# Editing a minibinder against CheB

The target is the chemotaxis response regulator protein-glutamate methylesterase CheB from the Bacteroidota/Chlorobiota group.

Target sequence: MEKLNILVVDDSQSFREIITEFLKEQNEVGEVLTAKSGNEAIELLKKFLPNVILMDIVMPGLNGFETSEIIRKEHPLIPIIVLSGNEITDADEMVKKLNLNGYISKLNIMRELMPMIFKSIRKN

Starting binder: QQLSPLEFLALIVRYGLPNLSDEEFEELLKEFQKDLEKGKSIEEILEKVKKKFGKKKYKKVKKRFKKFKKKMN

Every structure and outcome here is a prediction, and none rests on measured binding.

## Step 1: Phe8Leu and Arg14Tyr

The template, meaning the best design so far, is initially the starting binder. In its first helix, Phe8 rests on target Ile18, while Arg14 lies against target Met110 and the like-charged Arg111. Are Phe8Leu and Arg14Tyr bad news for predicted binding?

Result: Yes, very bad news, and the template stays. Tyr14 removes the like-charge pairing and adds target Phe22, but Leu8 has no steady contact, and binder Leu11 loses target Phe15. Lost packing may outweigh the electrostatic relief, though neither edit is tested alone.

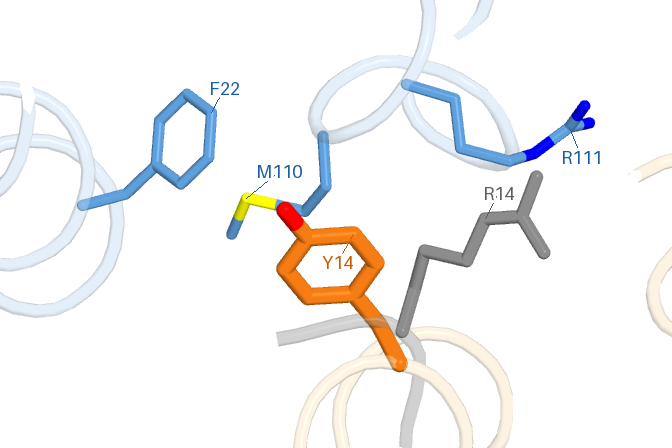
Arg14Tyr near target Phe22, Met110 and Arg111, with the old side chain gray, the new one orange and target residues blue. Only one of the repeated predictions is pictured each time, with dashes for its possible hydrogen bonds; a bond that most other predictions lack is treated as absent in the text.

## Step 2: Leu11Met

Binder Leu11, in helix 1, sits against target Phe15, Ile18 and Met110. Is Leu11Met likely to reinforce the interaction?

Result: Yes, it is likely reinforced, and Met11 joins the template. It keeps those partners and also reaches target Ile109. A longer, unbranched side chain probably fits this hydrophobic patch more closely.

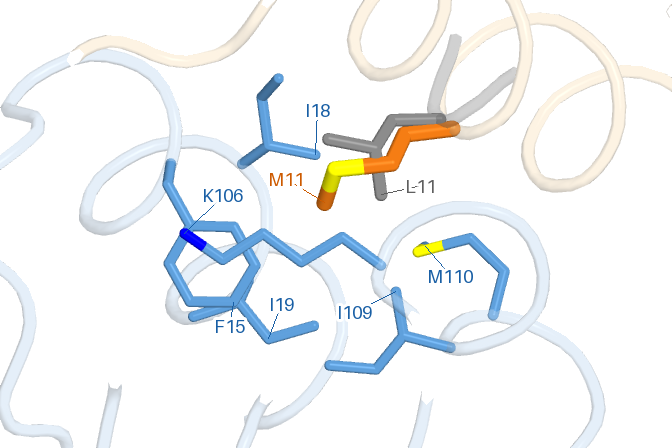
Leu11Met among target Phe15, Ile18, Ile109 and Met110.

## Step 3: Tyr15Glu

Binder Tyr15, in helix 1, touches target Glu21, Phe22, Glu25 and Met110, and hydrogen-bonds to Glu25. Does Tyr15Glu compromise modelled binding?

Result: Yes, severely, so the edit is dropped. Of those partners, Glu15 packs only against Met110, and its negative charge lies near Glu25. Repulsion and the missing ring probably both contribute.

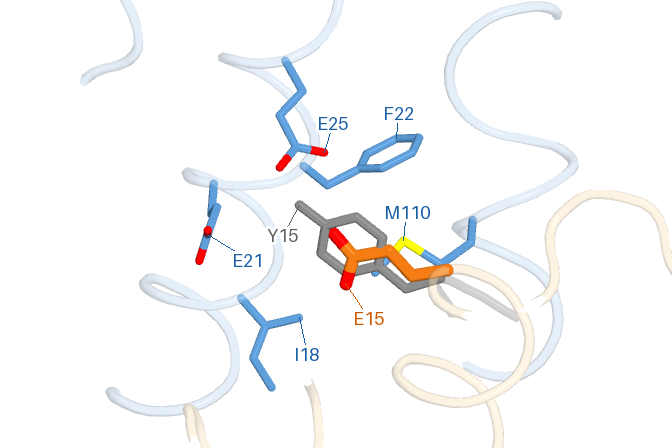
Tyr15Glu near target Glu21, Phe22, Glu25 and Met110.

## Step 4: Leu3Phe and Ala10Gly

Binder Leu3, in the N-terminal loop, contacts target Ser14 and Phe15; Ala10, in helix 1, contacts target Leu107. Is predicted binding lower or higher after Leu3Phe and Ala10Gly?

Result: Much lower, and the template stands. Phe3 adds target Ser12 and Ile18, but Gly10 loses Leu107, and binder Gln1's backbone no longer bonds to target Asp11. Glycine may loosen the helix, or the ring may displace the terminus; the pair cannot separate these causes.

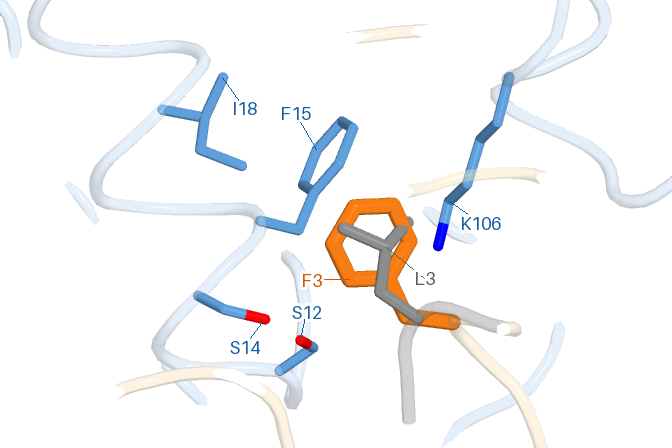
Leu3Phe beside target Ser12, Ser14, Phe15 and Ile18.

## Step 5: Glu7Asp and Met11Tyr

Binder Glu7, in helix 1, lies along target loop residues Lys106 and Leu107, and Met11 occupies the hydrophobic patch. Do Glu7Asp and Met11Tyr spell trouble for predicted binding?

Result: Yes, serious trouble, and both are discarded. The binder cannot be placed reliably, so its new contacts are unknown. Tyrosine may be too bulky for the patch, and aspartate is shorter and less helix-friendly than glutamate.

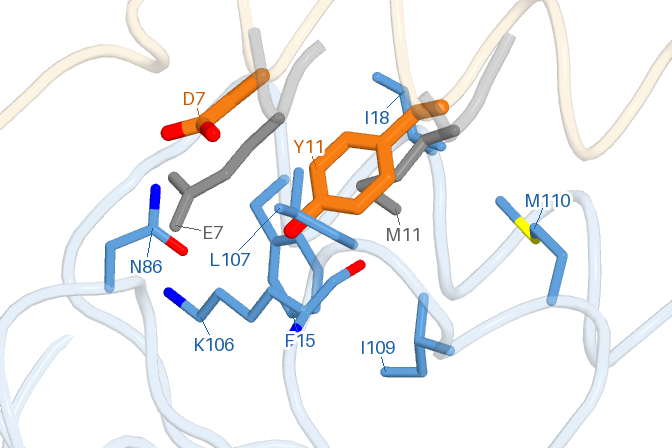
Met11Tyr and Glu7Asp near target Phe15, Ile18, Lys106 and Leu107.

## Step 6: Glu7Pro

Binder Glu7 still leans on target Lys106 and Leu107. Is Glu7Pro likely to strengthen the interaction?

Result: No, it is likely greatly undermined, so Glu7 stays. Pro7 keeps both partners and adds target Phe15, but binder Leu3 loses target Ser14 and Phe15, and Gln1 its bond to target Asp11. Proline lacks a backbone NH and may distort the start of the helix, shifting the preceding loop.

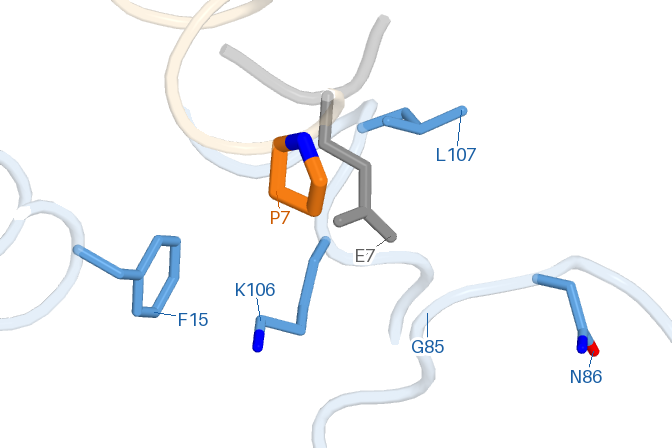
Glu7Pro near target Phe15, Lys106 and Leu107.

## Step 7: Met11Glu and Lys70Leu

Binder Met11 meets target Phe15, Ile18, Ile109 and Met110, whereas Lys70, in helix 4, has no lasting target contact. Do Met11Glu and Lys70Leu compromise expected binding?

Result: Yes, heavily, and neither is kept. No dependable bound arrangement emerges. Burying a charge among hydrophobic residues is the likelier cause, although an effect of Leu70 cannot be excluded.

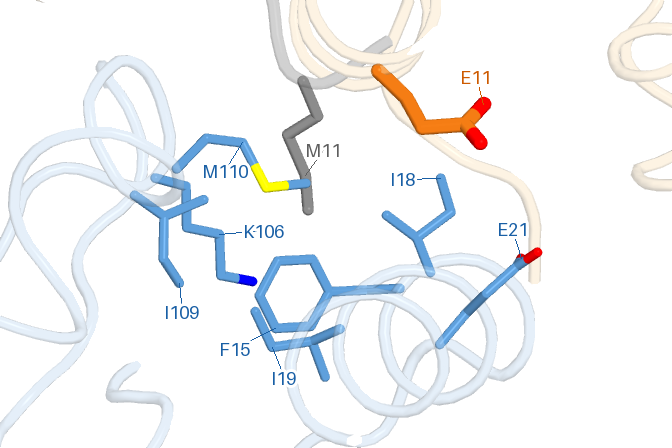
Met11Glu among target Phe15, Ile18, Ile109 and Met110.

## Step 8: Asp22Asn

Binder Asp22, in helix 2, forms a salt bridge with target Arg111. Is modelled binding lower or higher after Asp22Asn?

Result: Neither; it is essentially the same, and Asp22 remains. Asn22 still touches Arg111 and hydrogen-bonds to it. The charge pairing appears to add little.

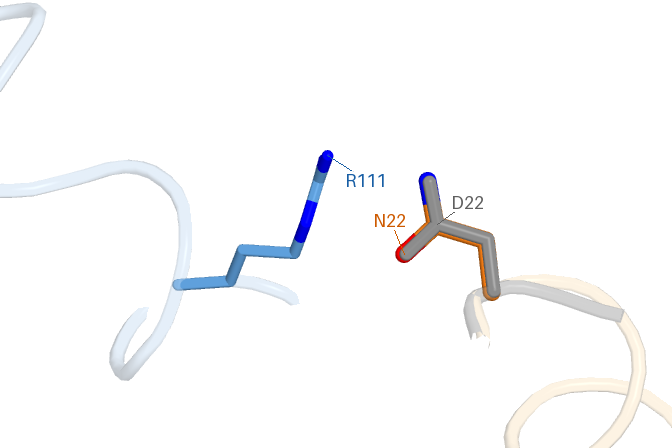
Asp22Asn beside target Arg111.

## Step 9: Met11Val and Phe68Ser

Binder Met11 spans the hydrophobic patch, and Phe68, in helix 4, covers target Glu17, Ile18 and Glu21. Are Met11Val and Phe68Ser bad news for computed binding?

Result: Yes, the loss is large, and the template is unchanged. Val11 retains only target Ile18, while Ser68 merely grazes target Ser14 and Ile18. Both smaller side chains probably leave gaps, but their shares of the loss are unknown.

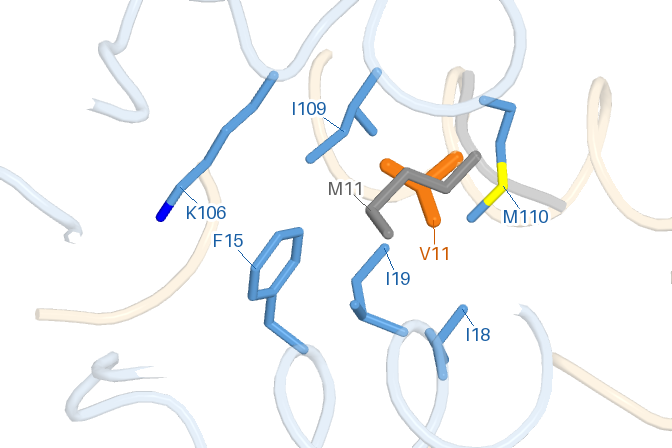
Met11Val near target Phe15, Ile18, Ile109 and Met110.

## Step 10: Gln1Ser

Binder Gln1, at the N-terminus, touches target Val58 and hydrogen-bonds through its backbone to target Asp11. Is Gln1Ser likely to reinforce the interaction?

Result: Yes, it is likely reinforced, and Ser1 enters the template. It keeps those contacts, and its backbone also bonds to target Asp56 and the backbone of Val58. Binder Gln2 now bonds to target Asp11 and touches Ser12. A small side chain probably lets the terminus settle into this acidic site.

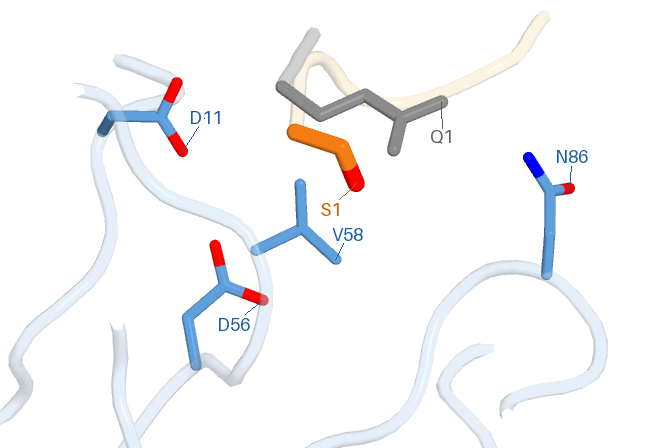
Gln1Ser near target Asp11, Asp56 and Val58.

## Step 11: Leu6Ala

Binder Leu6, early in helix 1, rests against target Leu107. Does Leu6Ala compromise predicted binding?

Result: Yes, badly, so Leu6 stays. Ala6 has no steady partner, and binder Glu7, Ala10 and Met11 lose target Lys106, Leu107 and Met110, respectively. New bonds from binder Ser1 to Lys106 do not compensate. Leu6 seems to hold the helix in position against this loop.

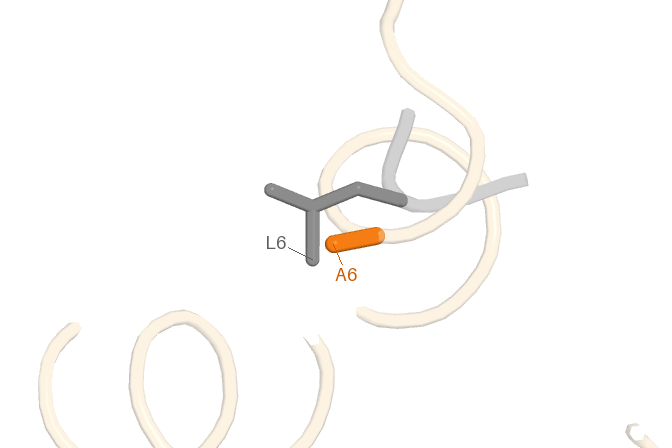
Leu6Ala, with the old binder laid onto the new pose and no target residue close enough to draw.

## Step 12: Tyr15Trp and Lys71Leu

Binder Tyr15 contacts target Glu21, Phe22, Glu25 and Met110, bonding to Glu25 and Phe22's backbone. Binder Lys71, in helix 4, touches target Ser14 and forms a salt bridge with Glu17. Is expected binding lower or higher after Tyr15Trp and Lys71Leu?

Result: Higher, and both edits join the template. Trp15 loses the backbone bond but keeps the other contacts and adds target Ile18. Leu71 touches Ser14 and Glu17 without the salt bridge, and binder Arg64 pairs with target Glu25. The larger ring plausibly improves packing, though the gain cannot be assigned to either edit.

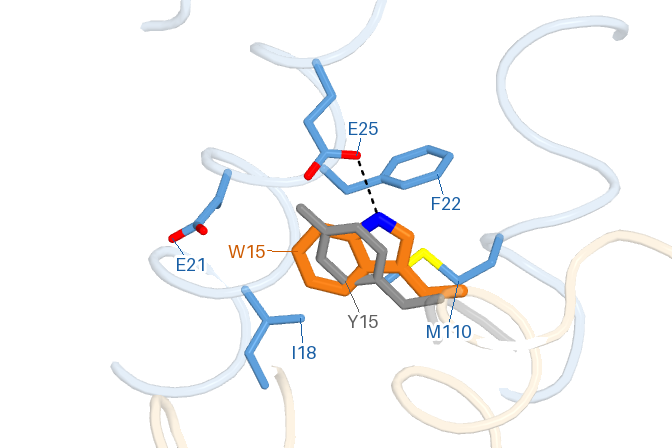
Tyr15Trp against target Ile18, Glu21, Phe22, Glu25 and Met110.

## Step 13: Phe8His

Binder Phe8 sits against target Ile18. Is Phe8His bad news for modelled binding?

Result: Yes, it is bad news, and Phe8 is retained. His8 only brushes Ile18, and binder Leu3 loses target Ser14. Leucine also lost the Ile18 contact in step 1, suggesting that this position needs both reach and hydrophobicity.

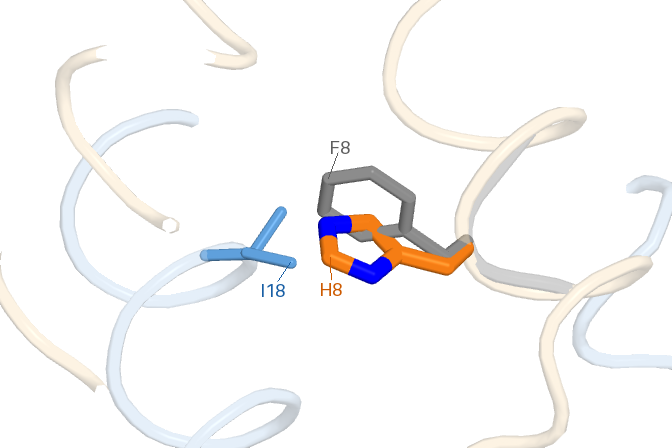
Phe8His beside target Ile18.

## Step 14: Asp22Val and Leu71Thr

Binder Asp22 pairs with target Arg111, and Leu71 contacts target Ser14 and Glu17. Are Asp22Val and Leu71Thr likely to reinforce the interaction?

Result: No, it is likely left much as it is, and the template stands. Val22 touches Arg111 without a salt bridge, Thr71 keeps only Ser14, and binder Arg64 loses its bridge to target Glu25. These contacts appear dispensable, unless the edits offset each other.

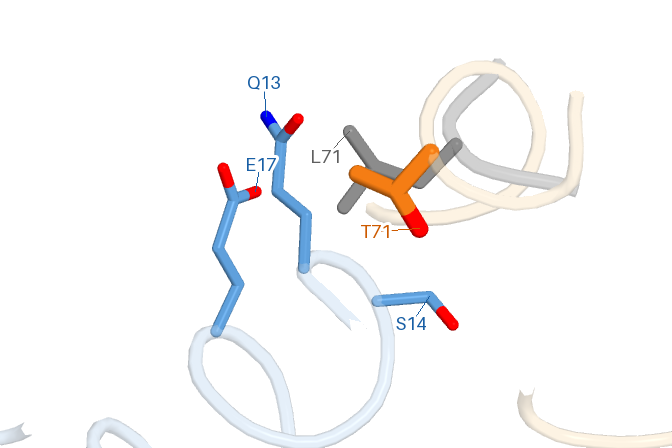
Leu71Thr near target Gln13, Ser14 and Glu17.

## Step 15: Phe68Tyr

Binder Phe68 lies over target Glu17, Ile18 and Glu21. Does Phe68Tyr compromise computed binding?

Result: No, binding is predicted to be about the same, and Phe68 stays. Tyr68 covers Glu17 and Ile18 and hydrogen-bonds to Glu21, while binder Lys67 stops packing against Glu21. The shared ring probably does most of the work.

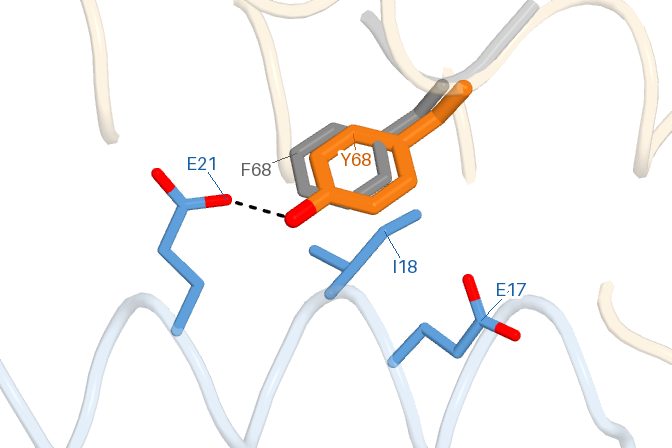
Phe68Tyr beside target Glu17, Ile18 and Glu21.

## Step 16: Glu26Arg

Binder Glu26, in helix 2, only skims target Asn108. Is predicted binding lower or higher after Glu26Arg?

Result: Neither; it is essentially unchanged, and Glu26 remains. Arg26 finds no steady partner, so the position is probably too peripheral for its charge to matter.

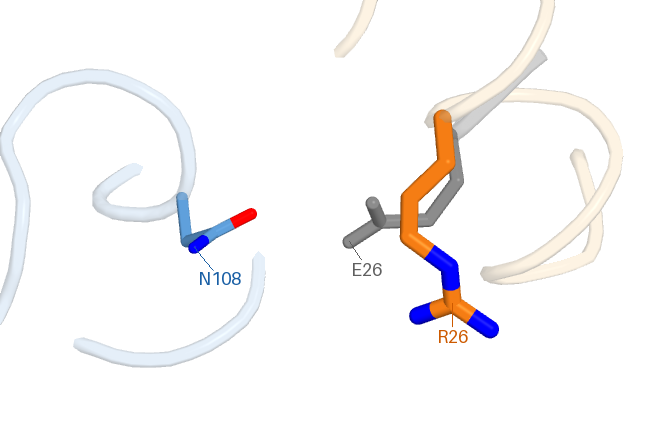
Glu26Arg near target Asn108.

## What the target wants

The best design carries Gln1Ser, Leu11Met, Tyr15Trp and Lys71Leu. It is predicted to bind far better than the starting binder, with a confidently modelled interface.

Final binder: SQLSPLEFLAMIVRWGLPNLSDEEFEELLKEFQKDLEKGKSIEEILEKVKKKFGKKKYKKVKKRFKKFKKLMN

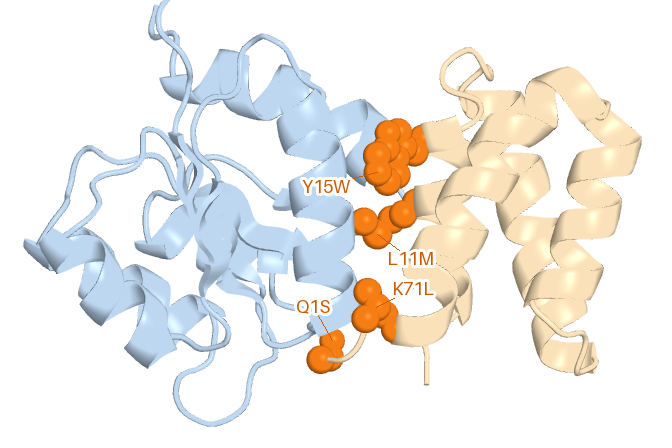
The final complex, with the target pale blue, the binder pale orange and side chains that differ from the start as orange spheres.

The predictions favor a hydrophobic face on binder helix 1: a large aliphatic residue at 6 against target Leu107, phenylalanine at 8 against Ile18, and flexible methionine at 11 among Phe15, Ile18, Ile109 and Met110. Binder position 15 suits a large aromatic that can hydrogen-bond to target Glu25, and position 68 accepts phenylalanine or tyrosine over target Ile18. At position 1, small serine is favored, with its backbone bonding to target Asp11, Asp56 and Val58. Binder positions 22, 26 and 71 appear more forgiving.

The predictions disfavor alanine at binder position 6, proline at 7, histidine at 8 and glutamate at 15. On the weaker evidence of paired edits, they also argue against glycine at 10, serine at 68, and short, bulky or charged replacements at 11.